The binder covers a mostly helical surface of an ArsR family transcriptional regulator from Halopelagius. Two stretches from opposite ends of the target sequence form this patch, which mixes nonpolar side chains with charged ones. The starting design is a 69-residue minibinder that meets it with helices 1 and 3.

Target sequence: MNSGSSQPVDERFTAFADASRRTILSTLCERSSGDGAPAVSIETLTTELASDGGRDDPDGRADGGRVPGGRSPSADAKVELVHVHLPALERAGLAERDDGRVRLVEDPAVVERGLELAETFR

Starting design: SSKEKVKKALKAAKEFLKELYKGNPKADKVIDEEVDEGIEAVKDVDDITTDELAEILQQFIKRVAKKVR

This is the structural model for those sequences.
């Protein structure tokens, strides 16, 4: 079976397709520059996602409205980060979790080019 | 225009793949050829959706990855 030992390039590209994952990757690239410890806490990433969500988000999902249940927007952002976005980034071989922190696995230069490519969608 | 958006996206995809495969001279040629073919394939496109653009880019990246592998 020739499944390969590295992640396919098309899965890495697909990981850039989501705006929240792009925010996560951009934050990781920014924080890795000039820093000897490029890991970023889940709390920091949650804050970045929650503040980025201050704009309108009319993505057209039928159940995309806020869920009544008393959760704050930052709690919603954390749930999506931990259960949706980080698993996708890990499957793509772009990032990994280590004890409540996240770091890039891929070369930041490759990630920056991927973010530039994703800009053509916006 | 949609044509310019597609060309910009293919040029950005070229830079992404060249960075990913840097140090592989066979990959440089494959990438350049696939970009030229992609631009030619969309020369008559007047109206393309974001979803169609994403599909074009995914197929371009898959073809390069297959040929370089």
């Amino acid at each position: 079976m020739n499944s390969g030992s590295s992640q396919p390039v098309d899965e890495r590209f697909t990981a850039f397709a989501d705006a929240s994952r792009r925010t996560i990757l951009s934050t990781l690239c920014e924080r890795s520059s000039g820093d000897g410890a490029p890991a970023v806490s889940i709390e920091t990433l949650t804050t970045e996602l929650a503040s980025d969500g201050g704009r309108d988000d009319p993505d057209g999902r039928a159940d995309g409205g806020r869920v009544p249940g008393g959760r704050s927007p930052s709690a919603d952002a954390k749930v999506e980060l931990v259960h949706v976005h980080l698993p996708a980034l890990e499957r793509a071989g772009l990032a990994e979790r280590d004890d409540g922190r996240v770091r890039l696995v891929e070369d930041p230069a490759v990630v920056e080019r991927g973010l530039e490519l994703a800009e053509t969608f916006r | 225009s949609s044509k310019e958006k597609v060309k910009k996206a293919l040029k950005a995809a070229k830079e992404f793949l060249k960075e990913l495969y840097k140090g592989n001279p066979k990959a440089d040629k494959v990438i350049d050829e696939e970009v030229d073919e992609g631009i030619e394939a969309v020369k008559d496109v007047d109206d393309i959706t974001t979803d169609e653009l994403a599909e074009i880019l995914q197929q371009f990246i898959k073809r390069v990855a297959k040929k370089v592998r």

All structures here are computer models, and every effect on binding is predicted from them rather than measured. Each trial makes one or more replacements in the binder and is compared with the reference, meaning the best design up to that point.

Problem: If the reference acquires K62T in helix 3, which way is binding predicted to move?

Solution: Probably nowhere. The binder's K62 rests against target D10, and threonine hydrogen-bonds to the same aspartate. One modest contact appears to stand in for another, and the reference keeps its lysine.

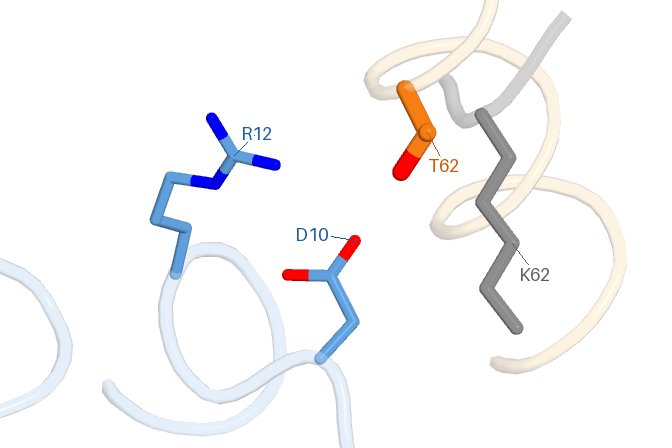
K62T beside target D10 and R12, with the old side chain gray, the new one orange and target residues blue, as in all the close-ups. The close-ups each come from a single predicted structure, whose polar contacts are dashed; a bond that most other predictions lack is treated as absent in the text.

Problem: Can the A12L variant, altered in helix 1, out-bind the reference in the model?

Solution: No, it falls far short. The binder's A12 sits against target L117, and with leucine there the complex has no reliable predicted arrangement. A larger side chain probably cannot fit where the helices approach so closely.

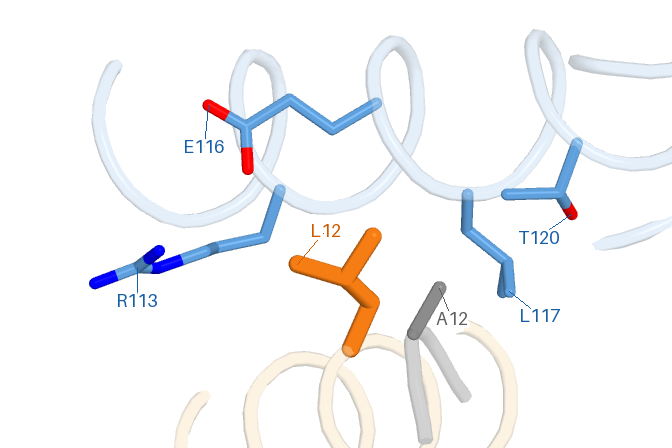
A12L with target R113, E116, L117 and T120.

Problem: Does K22R, in a binder loop, improve predicted binding?

Solution: No, it makes it much worse. The lysine has no consistent partner on the target at this stage, and arginine keeps the positive charge, yet the variant cannot be placed with confidence. The contacts do not explain this loss.

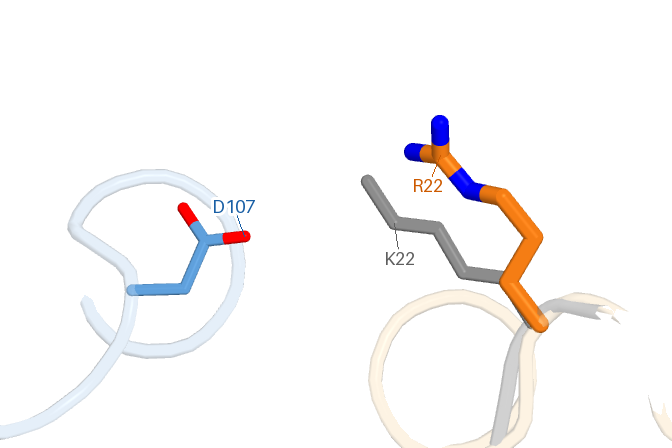
K22R, overlaid on the reference pose, with target D107.

Problem: Is the I61W variant, changed in helix 3, expected to be a poorer binder than the reference?

Solution: Yes, far poorer. The binder's I61 nestles against target V9 and F13, whereas the tryptophan variant finds no convincing binding mode. The broad ring is also hydrophobic, so its shape is the likelier problem.

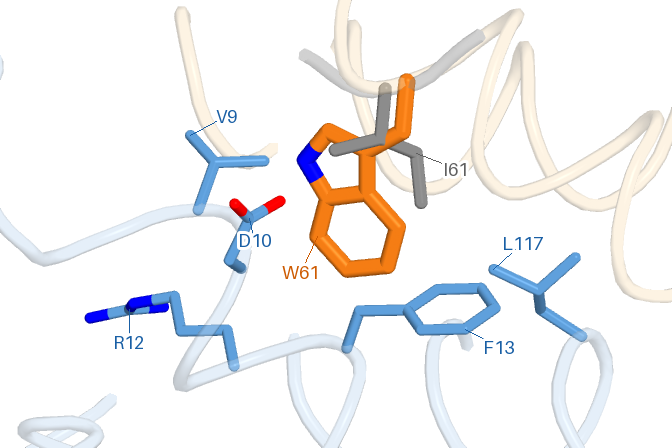
I61W with target V9, D10, R12, F13 and L117.

Problem: In which direction does F16E, in helix 1, push predicted binding?

Solution: Sharply downward. The binder's F16 lies across target V110, R113, G114 and L117, and with glutamate the docking becomes uncertain. Glycine's lack of a side chain can leave a hollow for a ring, and filling it with a carboxylate would sacrifice packing while burying a charge.

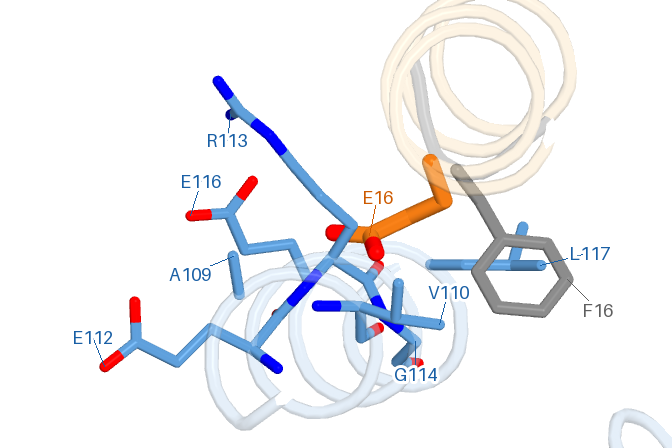
F16E, overlaid on the reference pose, with target V110, R113, G114 and L117.

Problem: Suppose the reference takes both F16S in helix 1 and K22N in the loop. Where does predicted binding go?

Solution: Steeply down, with no dependable model of the complex. Serine cannot cover the patch from target V110 to L117 as phenylalanine does, which fits the previous trial. However, binder position 22 has also proved sensitive despite lacking a stable contact, so either replacement could contribute.

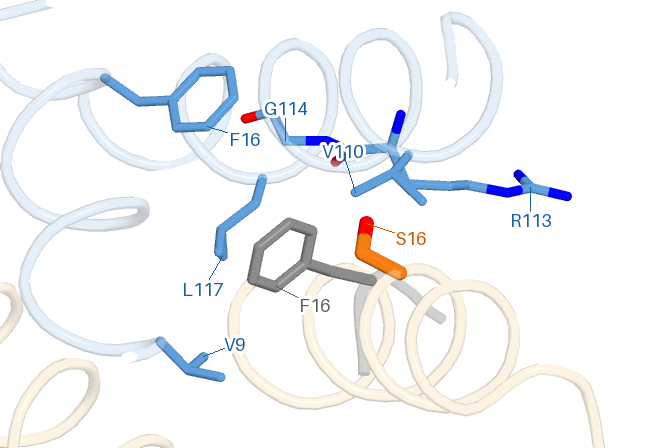
F16S, overlaid on the reference pose, with target V110, R113, G114 and L117.

Problem: Is A13R, in helix 1, predicted to out-bind the reference?

Solution: No, it trails by a wide margin. Like its neighbor A12, the binder's A13 lies against target L117, and again a larger residue leaves the placement unresolved. Arginine probably brings too much bulk, as well as a charge, to a tight nonpolar spot.

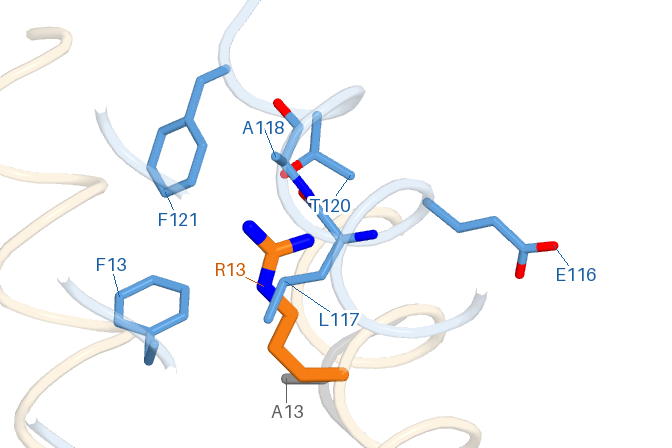
A13R, overlaid on the reference pose, with target F13, L117, T120 and F121.

Problem: Do E15S in helix 1 and T50N in helix 3 together improve predicted binding?

Solution: Yes. Binder position 15 only grazes target R113, before and after. T50 makes marginal contact with target F121, but N50 packs against it and hydrogen-bonds to the backbone of target F121 and R122. The binder's F16 also gains contact with the target's own F16.

An amide suits exposed backbone at a chain end, making asparagine a plausible source of the gain, although neither replacement is tested alone. Both are carried forward in the new reference.

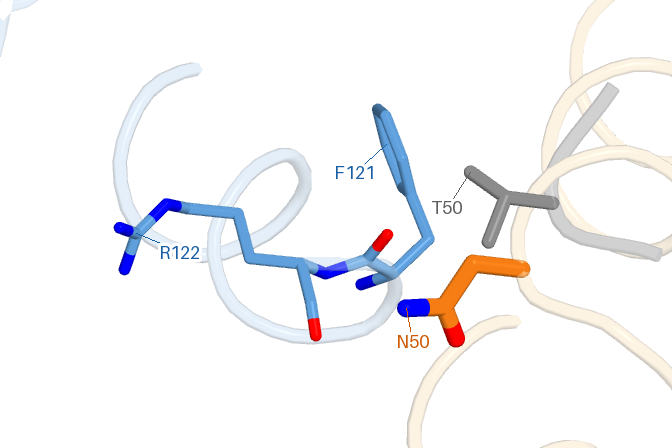
T50N with target F121 and R122.

Problem: Does the model make I61V, in helix 3, a poorer binder than the reference?

Solution: Yes, much poorer. Valine is just one carbon smaller than the isoleucine that meets target V9 and F13, yet no trustworthy pose emerges. With both larger and smaller side chains disfavored, this site seems to need a close match in shape.

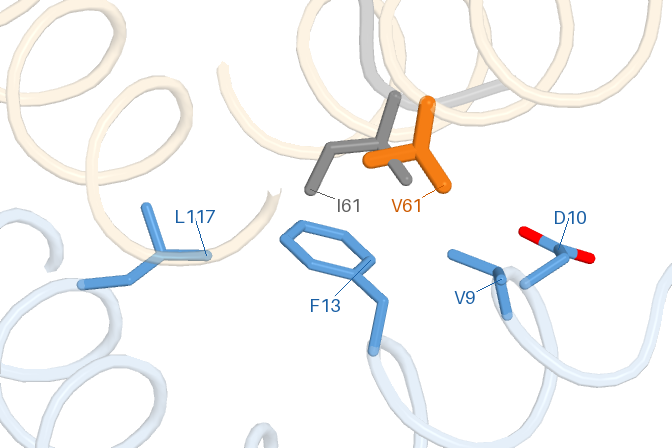
I61V with target V9, D10, F13 and L117.

Problem: Which way do K8L in helix 1 and L53F in helix 3 push predicted binding?

Solution: Downward. The binder's L8 packs against target T120, which lysine only brushed, and F53 meets target F121 as leucine did. Elsewhere, binder A54 loses target F121, binder N50 loses its hydrogen bond to target R122, and the F16 residues of the two chains separate. The added packing apparently does not repay these losses.

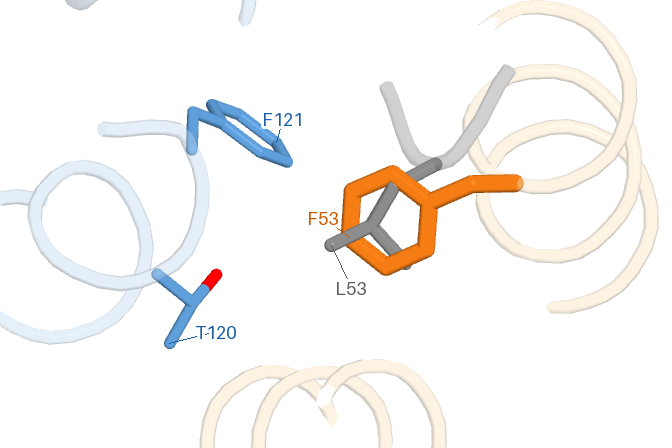
L53F with target T120 and F121.

Problem: If the reference instead acquires L53F with K5Q in helix 1, how is binding expected to move?

Solution: Downward, most likely. Binder position 5 trades a faint contact with target T120 for one with R122. F53 still meets target F121, and the same contacts of binder F16, N50 and A54 disappear. The repeated pattern suggests that the shared phenylalanine disturbs the fit around F121, though L53F is never tried alone.

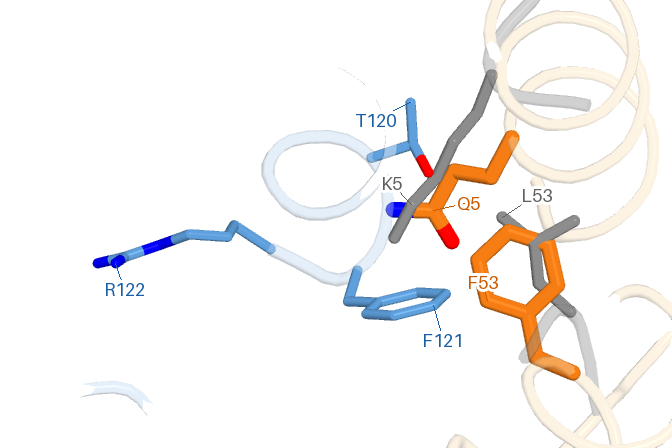
L53F and K5Q with target T120, F121 and R122.

Problem: Can the Q58N variant, altered in helix 3, out-bind the reference in the prediction?

Solution: No, it falls short. The binder's Q58 leans on target F13, which asparagine scarcely reaches, and binder L57 loses contact with target L117. Both side chains end in an amide, so the extra length of glutamine seems to be what counts.

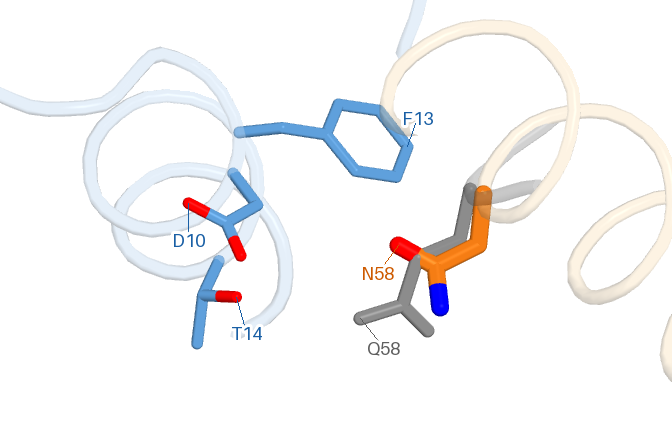
Q58N with target D10, F13 and T14.

Problem: Does A54F, in helix 3, improve computed binding?

Solution: Yes. Alanine touches only target F121, while phenylalanine spans target F13, T14, A17 and F121. Binder Q58 gains a hydrogen bond to target T14 and binder I61 reaches target D10, although the two F16 residues part.

Unlike the alanines facing target L117, this one evidently has space beside it, and a ring can fill that space between the target's phenylalanines. A54F joins the reference.

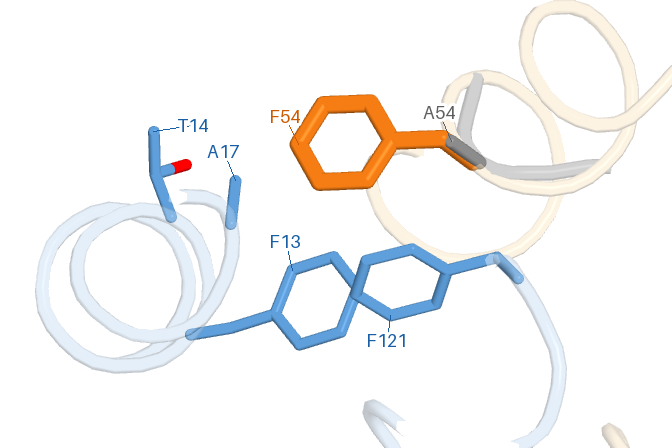
A54F with target F13, T14, A17 and F121.

Problem: Is the A12G variant, changed in helix 1, predicted to be a poorer binder than the reference?

Solution: Yes. Without the methyl group, binder position 12 all but loses target L117, and new packing between binder K8 and target T120 does not compensate. Glycine also tends to destabilize helices. Given the leucine result, alanine appears large enough to touch and small enough to fit.

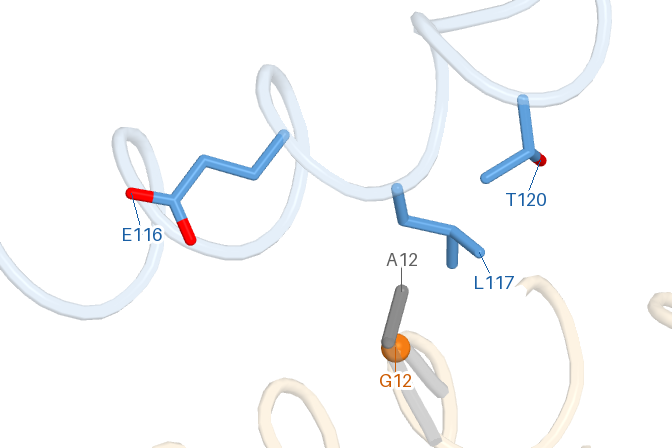
A12G with target E116, L117 and T120.

Problem: In which direction does L17E, in helix 1, move modelled binding?

Solution: Downward. The binder's L17 just skims target V9, and glutamate makes no lasting target contact. Binder K62 gains a salt bridge to target D10, but binder L20 loses target V9, and binder N50 loses its packing on target F121 and its hydrogen bond to R122. Such scattered changes suggest that the leucine helps support the binder's shape or seating.

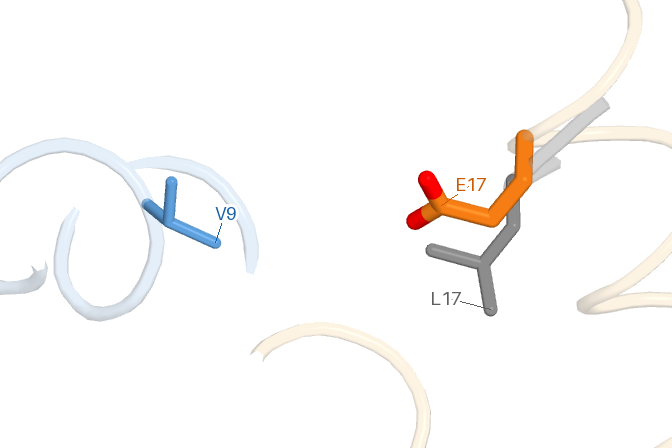
L17E with target V9.

Problem: Should the reference acquire K22F in the loop and F54M in helix 3, where would predicted binding head?

Solution: Down, most likely. In the present reference, binder K22 forms a salt bridge with target D107, which phenylalanine cannot maintain. M54 keeps target F13, A17 and F121 but misses T14, while binder L20 gains contact with target R12. The lost charge pair and the exchange of a flat ring for a flexible chain are both plausible costs, and this trial cannot separate them.

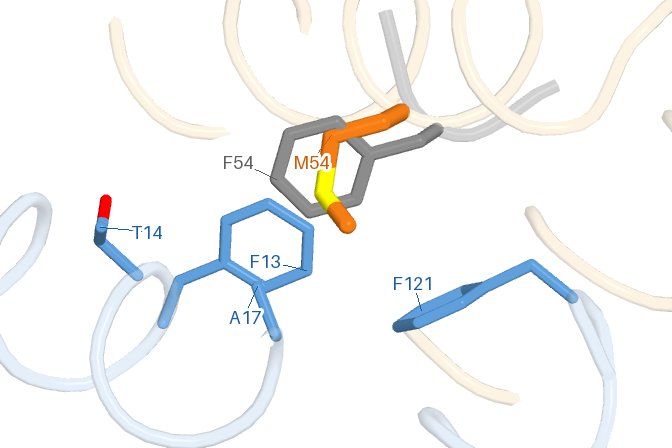
F54M with target F13, T14, A17 and F121.

Problem: Can the L20N variant, altered in helix 1, out-bind the reference in the model?

Solution: Yes, it can. Leucine packs against target V9 and V110; asparagine keeps V9 and adds a hydrogen bond to target R12. Binder F16 gives up target V110 for target V9 and F16, binder L17 settles against V9, and binder F54 loses target T14. A short amide seems well suited to this border between a nonpolar patch and an arginine. L20N is kept.

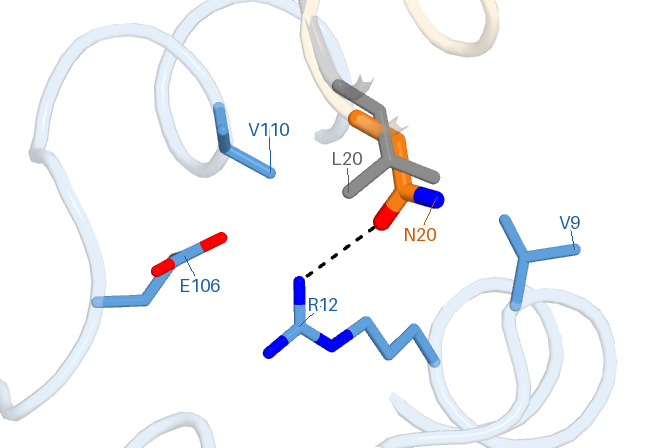
L20N with target V9, R12, E106 and V110.

The best design overall combines E15S, L20N, T50N and A54F. It is predicted to bind far better than the starting design, and its interface is modelled with confidence.

Final design: SSKEKVKKALKAAKSFLKENYKGNPKADKVIDEEVDEGIEAVKDVDDITNDELFEILQQFIKRVAKKVR

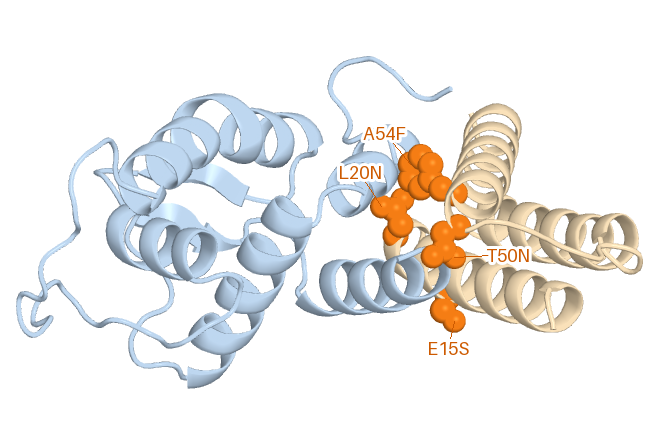
The whole final complex, with the target pale blue, the binder pale orange and the side chains that differ from the start as orange spheres.

For this target, the predictions favor a closely fitted nonpolar core. On binder helix 1, that means an aromatic ring at position 16 over target G114 and L117, alanines at 12 and 13 against L117, and a supporting leucine at 17. On helix 3, they favor phenylalanine at 54 between target F13 and F121, leucine at 53, and isoleucine at 61 against target V9 and F13. The binder's L57 also lies in this core but is never varied.

Around the edge, the predictions favor polar side chains of suitable reach: binder N20 for target R12, Q58 alongside target F13, K22 near target D107, and N50, introduced together with S15, for the target's terminal backbone. Binder position 62 accepts lysine or threonine. They disfavor added bulk against target L117, glycine at binder position 12, glutamate at 16 or 17, and probably a ring at 53. Even conservative replacements such as K22R, Q58N and I61V carry a predicted cost.